Target: a MORN repeat protein from Cystobacterineae.

Target sequence: MLPSKMMKTLTLGVVLAAPMAFAEGQATKSAATYKLNCPAGTKQFGNADDGLFCRKAEATDGMHTPHGPYMSYYPNGQKRSEGQYVDGFRSGQWTFYNEAGQVTGRTEFQRENYHGKRVLYFANGKPRIVEEYANGKRNGLVQEFSEDGKLIRQAQYRDDQQVAAK

Starting binder, a 71-residue minibinder: MLKYFIKLPGKDEIEVEVDLYVDPEKKSLTYLPPKVLEGIPTEESVKEVIEYVKSNAPEYIEEFLEELKKE

Computed backbone of the complex, before any changes:
Amino acid sequence: MLPSKMMKTLTLGVVLAAPMAFAEGQATKSAATYKLNCPAGTKQFGNADDGLFCRKAEATDGMHTPHGPYMSYYPNGQKRSEGQYVDGFRSGQWTFYNEAGQVTGRTEFQRENYHGKRVLYFANGKPRIVEEYANGKRNGLVQEFSEDGKLIRQAQYRDDQQVAAK
Amino acid sequence: MLKYFIKLPGKDEIEVEVDLYVDPEKKSLTYLPPKVLEGIPTEESVKEVIEYVKSNAPEYIEEFLEELKKE
Repeated sequence: MLPSKMMKTLTLGVVLAAPMAFAEGQATKSAATYKLNCPAGTKQFGNADDGLFCRKAEATDGMHTPHGPYMSYYPNGQKRSEGQYVDGFRSGQWTFYNEAGQVTGRTEFQRENYHGKRVLYFANGKPRIVEEYANGKRNGLVQEFSEDGKLIRQAQYRDDQQVAAK
Repeated sequence: MLKYFIKLPGKDEIEVEVDLYVDPEKKSLTYLPPKVLEGIPTEESVKEVIEYVKSNAPEYIEEFLEELKKE
């Protein structure tokens, strides 16, 4: 039995395919400029706006699993996000940017779960929030800073439970 | 390209966009990496979304092919 509610928005590929074939001629030239180093057994797929990624060349259950580097871009050509997939899930460090090209966040993943450090940044490049995660739950120190770098607040967590501290 | 917005119910509710390309000749389906629109992703929740898409792939492919005949 399906445990989820589903809503569909159908975007017909005909509209995207026909003008996208001509725009993909231009976007393919841009995508060729944005070439990923795909590991053996994978090939690059996607587009700059929705995401360029490597996927396994061999299909499993009729589908090609994301595996290897990922990169996406804003319309202005600046990076939007980058990272990697391992067997279909975000893994390792992922970096997120704003439209001005400034890093707004870095998050460590393990199979889609937050695992390791997660840092959000102010526009001036200084940390705003620093969190420690294990298996998708806050586990360790969580810190919040002011724009000038002053520690405003911190707390210790154990599996999303705040530990009593002063 | 087909876009599905899947909302998983429960305590850690998430909403995920799954973009699908259908190859009409091979009658096969490719998904882009799921885009989490709301909520905090986990391996289990994203895996559930992917499995839902895989389980419904024949219907998605048929829907796409039928829409092509209307065009």

Every structure and every effect on binding described here was computed from models, not measured, and should be read as a prediction.

## Mutant 1: positions 43, 46 and 52

p.Glu43Tyr/p.Val46Leu/p.Tyr52Leu was a far poorer predicted binder than the reference, here the starting design, which was kept. All three replacements lie on helix 1. In the reference, Glu43 packed against target Phe89 and Arg111, formed a salt bridge with Arg111 and made a backbone hydrogen bond to target Asn113. Val46 lay against target Phe89 and Glu112, and Tyr52 against target Met6. The mutant's own contacts could not be modelled reliably. One likely factor is that tyrosine, being uncharged, cannot replace the salt bridge to Arg111.

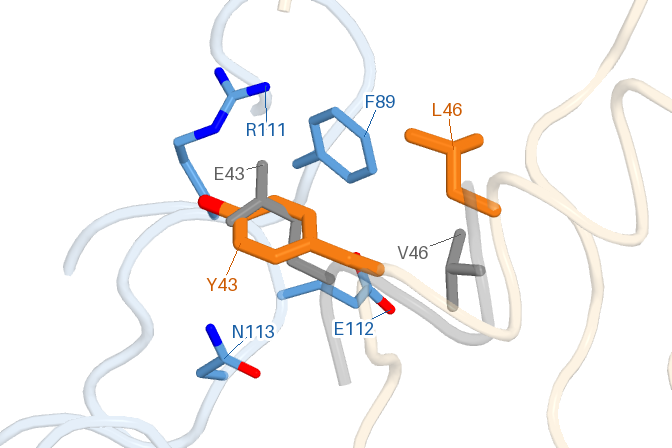
Close-up of p.Glu43Tyr and p.Val46Leu laid onto the earlier design's pose, with the old side chains gray, the new ones orange and target Phe89, Arg111, Glu112 and Asn113 blue. Throughout, dashed lines are the polar contacts of just the one model drawn; the text follows the consensus of the predictions, so the two can differ.

## Mutant 2: positions 7, 43 and 71

With p.Lys7Asp/p.Glu43Leu/p.Glu71Gln, the modelled interaction got weaker, and the reference stayed in place. Lys7, on strand 1, had only a slight contact with target Lys5, while Glu71, at the C-terminal end, packed on target Val14. Glu43 held the salt bridge to target Arg111. No trustworthy placement emerged for the new side chains. Leucine at 43 has no charge to offer Arg111, which may have contributed to the loss.

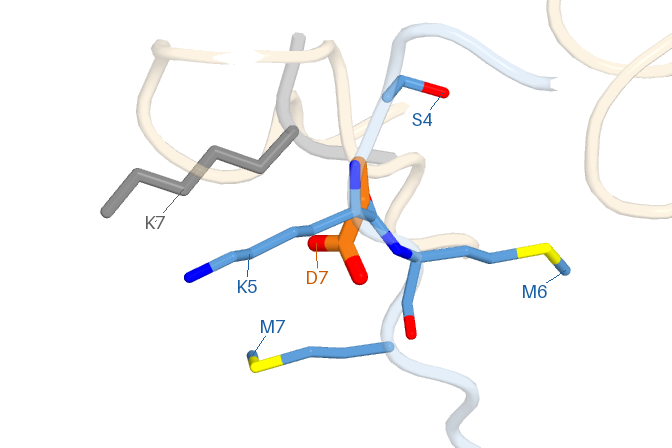
Close-up of p.Lys7Asp laid onto the earlier design's pose, near target Ser4, Lys5, Met6 and Met7.

## Mutant 3: positions 3, 29 and 43

p.Lys3Asn/p.Leu29Ala/p.Glu43Ile brought a large predicted loss, so the reference was unchanged. Lys3 on strand 1 had packed on target Thr11, Leu29 on strand 3 on target Met63, and Glu43 on target Phe89 and Arg111, with its salt bridge to the arginine. The mutant's interface remained unresolved. Alanine is much smaller than leucine and probably covers less of Met63, though the three effects cannot be separated.

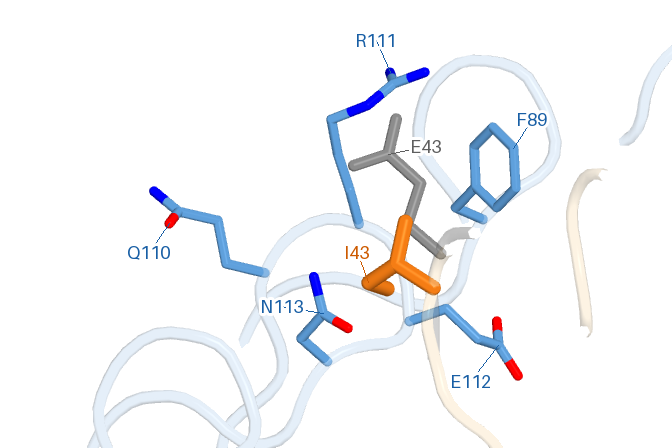
Close-up of p.Glu43Ile laid onto the earlier design's pose, with target Phe89, Gln110, Arg111, Glu112 and Asn113.

## Mutant 4: positions 47, 63 and 67

p.Lys47Ile/p.Glu63Gly/p.Glu67Asp was predicted to bind worse than the reference, which was retained. On helix 1, Lys47 packed on target Phe89 but also sat near the like-charged target Arg111. Further along, Glu63 formed a salt bridge with target Lys8, and Glu67 packed on target Leu10 and Leu12. The model did not settle the new contacts. Glycine has no side chain with which to keep the salt bridge to Lys8, a plausible part of the loss.

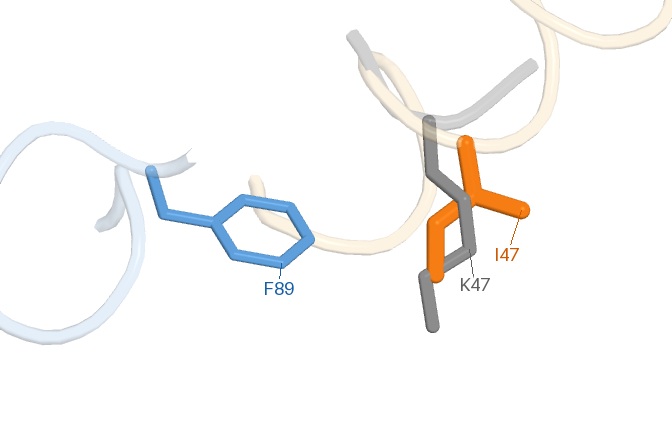
Close-up of p.Lys47Ile beside target Phe89.

## Mutant 5: positions 21, 35 and 52

For p.Tyr21Phe/p.Lys35Glu/p.Tyr52Leu the predicted effect was strongly negative; the reference did not change. Tyr21, on strand 2, had packed on target Phe45 and hydrogen-bonded to target Asn47. Lys35, on strand 4, had a salt bridge with target Asp50, and Tyr52 packed on target Met6. Although the mutant's pose was uncertain, glutamate at 35 would replace attraction to Asp50 with likely repulsion.

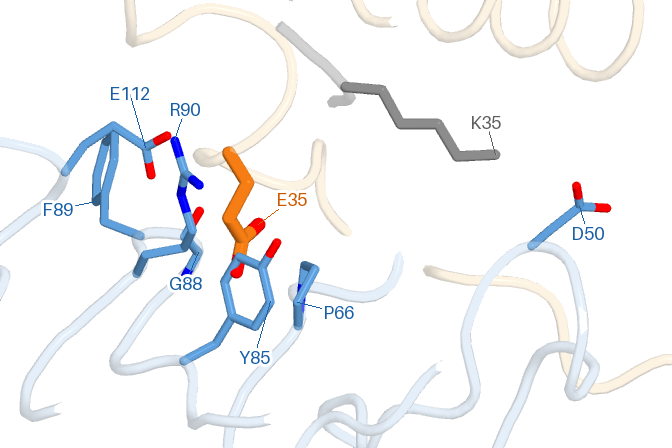
Close-up of p.Lys35Glu laid onto the earlier design's pose, with target Asp50, Pro66, Tyr85, Gly88, Phe89, Arg90 and Glu112.

## Mutant 6: positions 4, 5 and 33

p.Tyr4Phe/p.Phe5Ile/p.Pro33Lys was a poorer predicted binder, and the reference stood. Tyr4 and Phe5 are neighbours on strand 1 and had packed on target Lys8 and Thr9 respectively. Pro33, in a loop, lay against target Phe53, Pro66, Tyr70 and Tyr85. No new contacts could be assigned with confidence. A charged lysine probably suits that largely aromatic surface less well than proline, but the other two replacements may also have mattered.

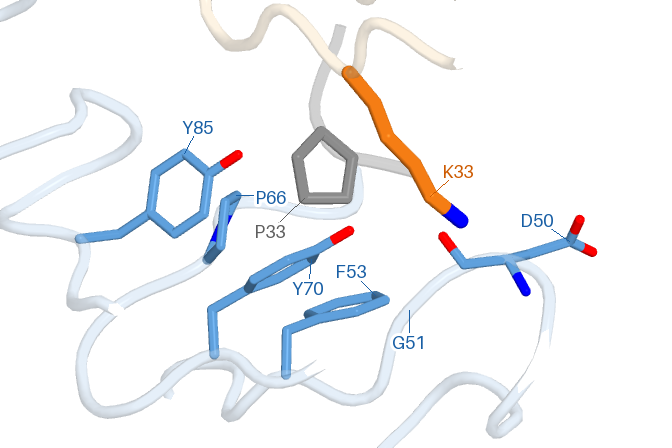
Close-up of p.Pro33Lys with target Asp50, Gly51, Phe53, Pro66, Tyr70 and Tyr85.

## Mutant 7: positions 3, 21 and 71

p.Lys3Ala/p.Tyr21Phe/p.Glu71Leu gave a predicted loss, leaving the reference as it was. Lys3 had packed on target Thr11 and Glu71 on target Val14. Tyr21 combined packing on target Phe45 with a hydrogen bond to target Asn47. The mutant's arrangement was not predicted clearly. Phenylalanine keeps the aromatic ring but lacks the hydroxyl, so losing the bond to Asn47 is one possible cause.

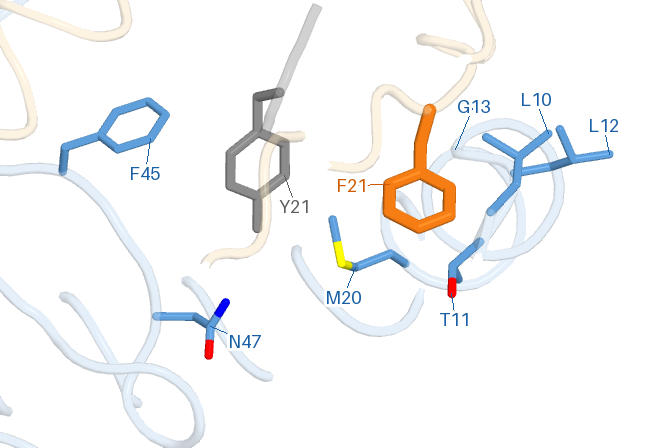
Close-up of p.Tyr21Phe laid onto the earlier design's pose, with target Leu10, Thr11, Leu12, Gly13, Met20, Phe45 and Asn47.

## Mutant 8: positions 29, 31 and 40

p.Leu29Trp/p.Tyr31Val/p.Ile40Trp left predicted binding essentially unchanged, and the reference was not replaced. On strand 3, Trp29 packed on target Gly62 and Met63 and made backbone pairings with Gly62 and His64; Leu29 had packed on Met63. Val31 kept only a slight contact with target Pro66, where Tyr31 had packed on Met63 and Pro66. In the loop, Trp40 reached target Tyr133 and Gly136 as well as Tyr114, the original partner of Ile40. The pose moved, and the salt bridge between Lys35 and target Asp50 disappeared. The larger tryptophans may have offset the contacts lost elsewhere.

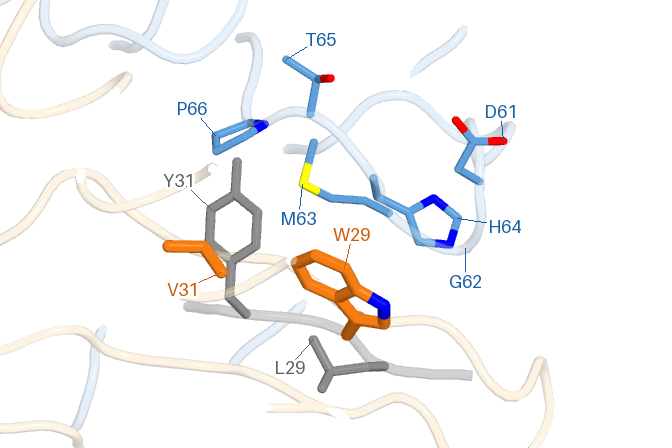
Close-up of p.Leu29Trp and p.Tyr31Val with target Asp61, Gly62, Met63, His64, Thr65 and Pro66.

## Mutant 9: positions 8, 9 and 42

p.Leu8Gln/p.Pro9Val/p.Thr42Arg was predicted to bind far worse, so the reference was kept. Leu8, on strand 1, had no lasting contact with the target. Pro9, in the following loop, packed on target Ser4, and Thr42, in another loop, only brushed target Glu112 and Asn113. The new interface could not be resolved. These modest original contacts do not explain so large a loss.

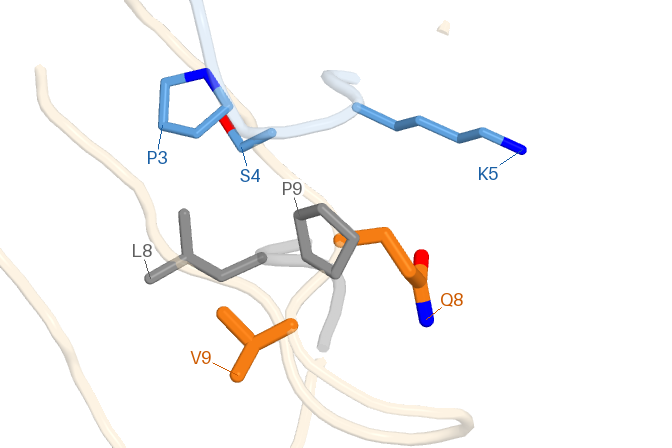
Close-up of p.Pro9Val and p.Leu8Gln laid onto the earlier design's pose, near target Pro3, Ser4 and Lys5.

## Mutant 10: positions 9, 28 and 60

p.Pro9Glu/p.Ser28Thr/p.Tyr60Phe was a better predicted binder and became the new reference, carrying all three replacements forward. Glu9 formed a backbone pairing with target Lys5 in place of proline's packing on Ser4. On strand 3, Thr28 lightly touched target Gly62 and His64, where Ser28 had touched Gly62 alone. Phe60, on helix 1, kept the slight contact with target Lys8. The Lys35 salt bridge to target Asp50 was lost, so the contacts do not show clearly where the gain arose.

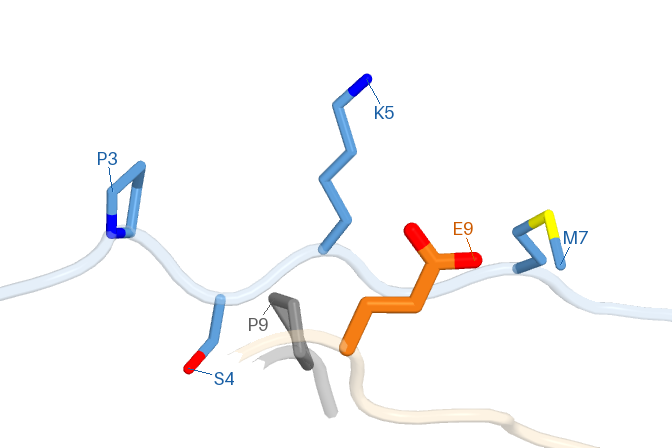
Close-up of p.Pro9Glu with target Pro3, Ser4, Lys5 and Met7.

## Mutant 11: positions 23, 40 and 42

Against the new reference, p.Asp23Leu/p.Ile40Val/p.Thr42His showed a large predicted loss and was not carried forward. Asp23, on strand 2, had no steady target contact. Ile40 packed on target Tyr114, and Thr42 made light contact with target Glu112 and Asn113. The mutant's contacts were too uncertain to interpret. Valine is smaller than isoleucine and may cover Tyr114 less well, but that alone hardly accounts for the size of the drop.

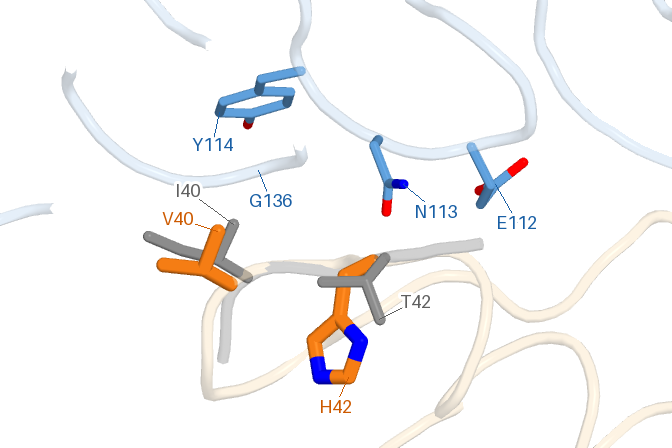
Close-up of p.Ile40Val and p.Thr42His with target Glu112, Asn113, Tyr114 and Gly136.

## Mutant 12: positions 5, 35 and 60

In p.Phe5Lys/p.Lys35Leu/p.Phe60Leu, the modelled interaction became much weaker, and the reference remained. Phe5 had light contacts with target Met7, Lys8, Thr9 and Thr11; Lys35 lightly touched target Asp50, and Phe60 target Lys8. The replacements had no dependable modelled positions. Lysine at 5 would bring a positive charge towards Lys8, a possible source of repulsion.

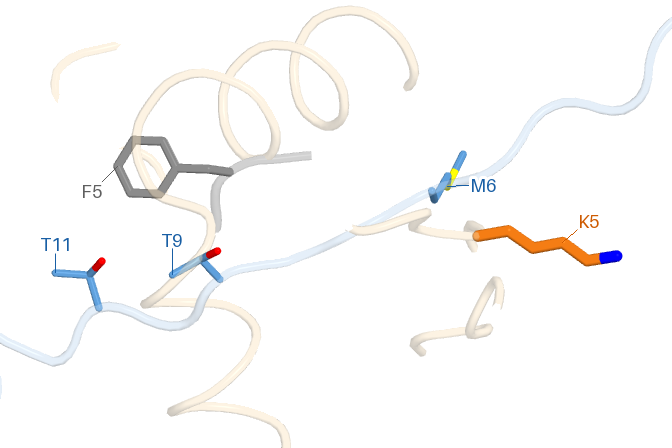
Close-up of p.Phe5Lys laid onto the earlier design's pose, with target Met6, Thr9 and Thr11.

## Mutant 13: positions 7, 29 and 35

p.Lys7Gln/p.Leu29Phe/p.Lys35Leu was a far poorer predicted binder than the reference, which did not change. Lys7 packed on target Met7 and paired with it through the backbone. Leu29 packed on target Met63 and made backbone pairings with Gly62 and His64, while Lys35 was in light contact with target Asp50. The mutant gave no clear interface, and these contacts do not single out a cause.

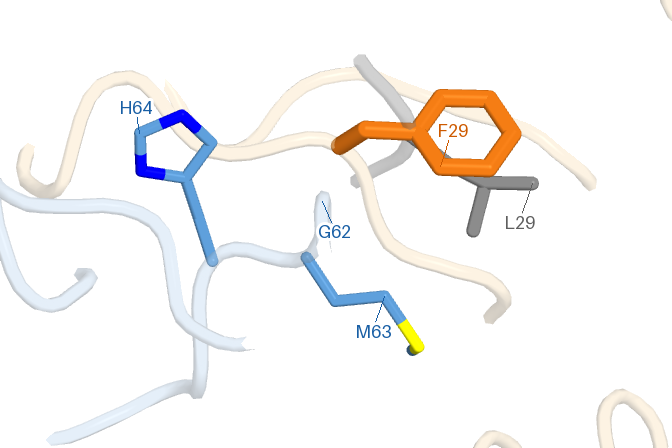
Close-up of p.Leu29Phe laid onto the earlier design's pose, with target Gly62, Met63 and His64.

## Mutant 14: positions 2, 35 and 63

p.Leu2Ala/p.Lys35Glu/p.Glu63Thr had a strongly negative predicted effect, and the reference was retained. Leu2, on strand 1, had packed on target Leu10. Lys35 lay lightly against target Asp50, and Glu63 held a salt bridge with target Lys8. The altered contacts could not be placed reliably. Glutamate at 35 would set like charges near each other at Asp50, a probable but not isolated contribution.

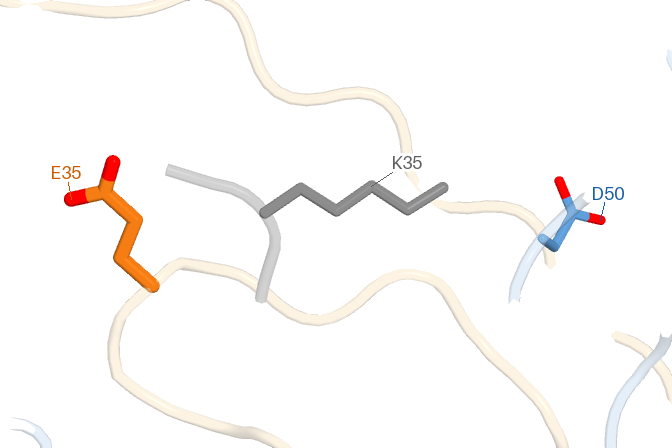
Close-up of p.Lys35Glu laid onto the earlier design's pose, beside target Asp50.

## Mutant 15: positions 19, 32 and 64

p.Asp19Asn/p.Leu32Gly/p.Phe64Lys produced a large predicted gain and became the new reference, with all three replacements carried forward. Asp19, on strand 2, had sat near the like-charged target Asp50; neutral Asn19 only touched it, which may have eased repulsion. On strand 3, Leu32 had packed on target Asp50 and Phe53, whereas Gly32 just brushed Phe53 and Pro66. Position 64 had no steady target contact before or after. The pose shifted: Tyr21 now packed on target Phe53 and Thr28 hydrogen-bonded to His64, while Leu2, Lys3 and Tyr4 lost earlier contacts with target Leu10, Thr11 and Lys8.

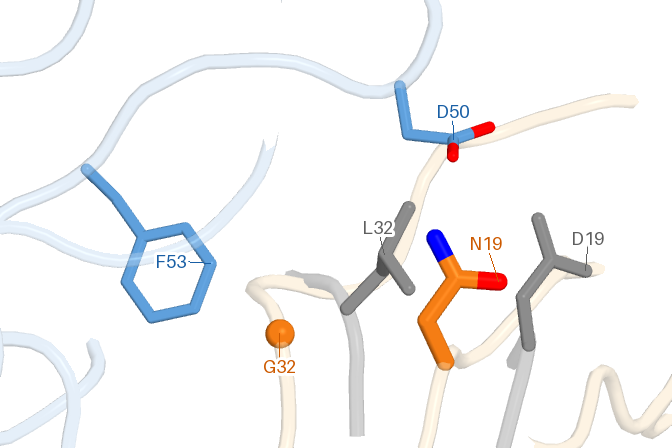
Close-up of p.Leu32Gly and p.Asp19Asn with target Asp50 and Phe53.

## Mutant 16: positions 5, 54 and 61

p.Phe5Met/p.Lys54Leu/p.Ile61Trp was predicted to bind far worse than the new reference, which stayed. Phe5 had packed on target Met20; Met5 found no steady partner. On helix 1, Lys54 had packed on target Asp61 and Met63 and formed a salt bridge with Asp61. Leu54 kept only the Met63 packing, as expected for an uncharged side chain. Position 61 had no steady target contact in either design. The shifted pose also lost Thr28's hydrogen bond to target His64 and Ile50's packing on Phe89.

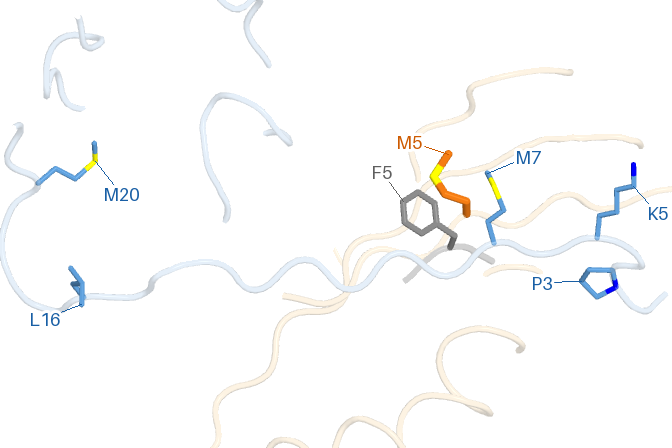
Close-up of p.Phe5Met with target Pro3, Lys5, Met7, Leu16 and Met20.

## Mutant 17: positions 9, 21 and 61

p.Glu9Met/p.Tyr21Trp/p.Ile61Lys caused a large predicted loss, and the reference was unchanged. Met9 packed on target Met7, where Glu9 had made only light contacts. Trp21 packed on target Phe45, Asp50 and Phe53, one more residue than Tyr21 had. Position 61 again had no steady partner. The replaced positions therefore do not explain the result. Elsewhere, the shifted pose lost Thr28's hydrogen bond to target His64 and Lys54's packing on Asp61.

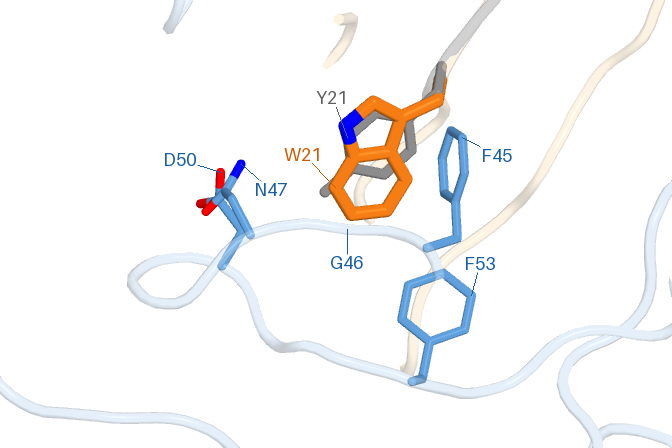
Close-up of p.Tyr21Trp, the old binder laid onto the new pose, with target Phe45, Gly46, Asn47, Asp50 and Phe53.

## Mutant 18: positions 3, 6 and 15

p.Lys3Phe/p.Ile6Met/p.Glu15Asp was a far poorer predicted binder, so the reference was kept. In the reference, Lys3 made a salt bridge with target Asp50; Phe3 instead packed on target Val15 and Met20. Met6 packed on target Leu10 and Leu12, where Ile6 had barely met Val15. Position 15, on strand 2, had no steady target contact before or after. Losing the charge pair with Asp50 may have cost more than the new packing returned, though the pose also shifted and Thr28 lost its bond to His64.

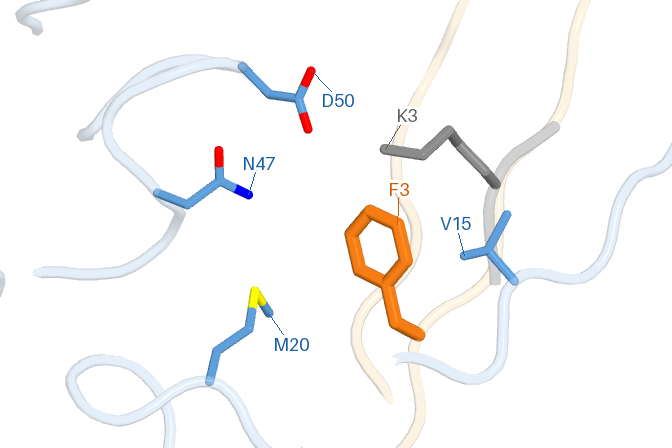
Close-up of p.Lys3Phe, the old binder laid onto the new pose, with target Val15, Met20, Asn47 and Asp50.

## Mutant 19: positions 7, 28 and 41

With p.Lys7Met/p.Thr28Leu/p.Pro41Gln, the modelled interaction got much weaker, and the reference stayed. Met7 packed on target Thr11 and paired with its backbone, a gain over Lys7's slight contacts with Lys8 and Val14. Gln41 kept Pro41's packing on target Glu112 and added a hydrogen bond to it. Leu28 still packed on target Ala59 and Gly62 but lost the hydrogen bond to His64, which its nonpolar side chain cannot make. That loss may have contributed, as may the loss of Ile50's packing on Phe89.

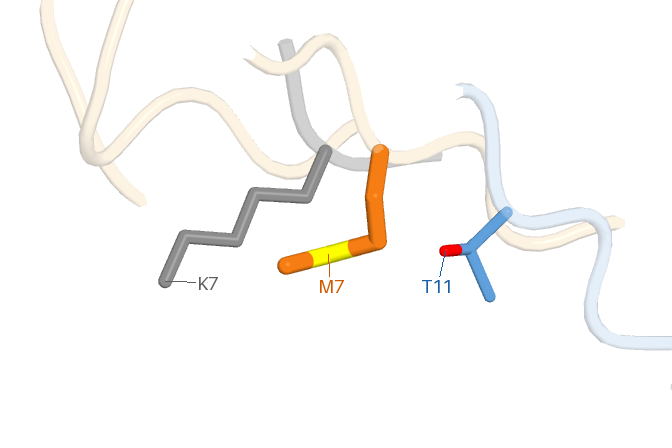
Close-up of p.Lys7Met, the old binder laid onto the new pose, beside target Thr11.

## Final design

The best design was mutant 15, a far better predicted binder than the start. It combines p.Pro9Glu/p.Asp19Asn/p.Ser28Thr/p.Leu32Gly/p.Tyr60Phe/p.Phe64Lys.

Final binder sequence: MLKYFIKLEGKDEIEVEVNLYVDPEKKTLTYGPPKVLEGIPTEESVKEVIEYVKSNAPEFIEEKLEELKKE

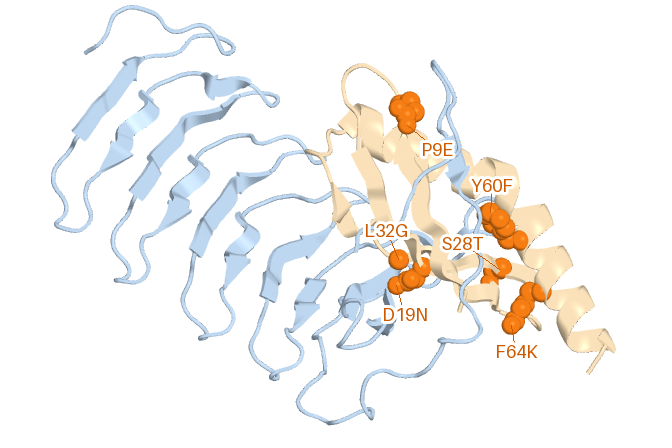
The whole final complex, with the target pale blue, the binder pale orange and the side chains that differ from the start shown as orange spheres.

## What this target wants from a binder

The predictions favor a binder that matches side chains to several distinct patches. On helix 1, Glu43 suits target Arg111: tyrosine, leucine and isoleucine there all accompanied losses. Lys54 similarly pairs with target Asp61. Nearby, Val46, Lys47 and Ile50 pack around target Phe89.

On the strands, an aromatic residue at 5 and tyrosine at 21 are favored. Isoleucine, lysine and methionine at 5, and phenylalanine and tryptophan at 21, all appeared in poorer mutants. Position 28 favors a small polar residue: threonine came with the gains and bonds to target His64 in the final model, while leucine came with a loss. Leu29 covers target Met63; alanine and phenylalanine coincided with losses, but tryptophan was tolerated in one combination. Pro33 fits the surface formed by target Phe53, Pro66, Tyr70 and Tyr85.

Around target Asp50, the predictions favor a positive charge at 3 and a neutral residue at 19. Glutamate or leucine at 35 always accompanied a loss, yet Lys35 no longer pairs with Asp50 in the final model, so its role is less certain.

The designs to avoid, on this evidence, bring negative charge towards Asp50, discard the charge pairs with Arg111 or Asp61, or add local packing at the expense of the wider pose. Because every mutant combined three replacements, these remain modelled tendencies, not proven effects of single residues.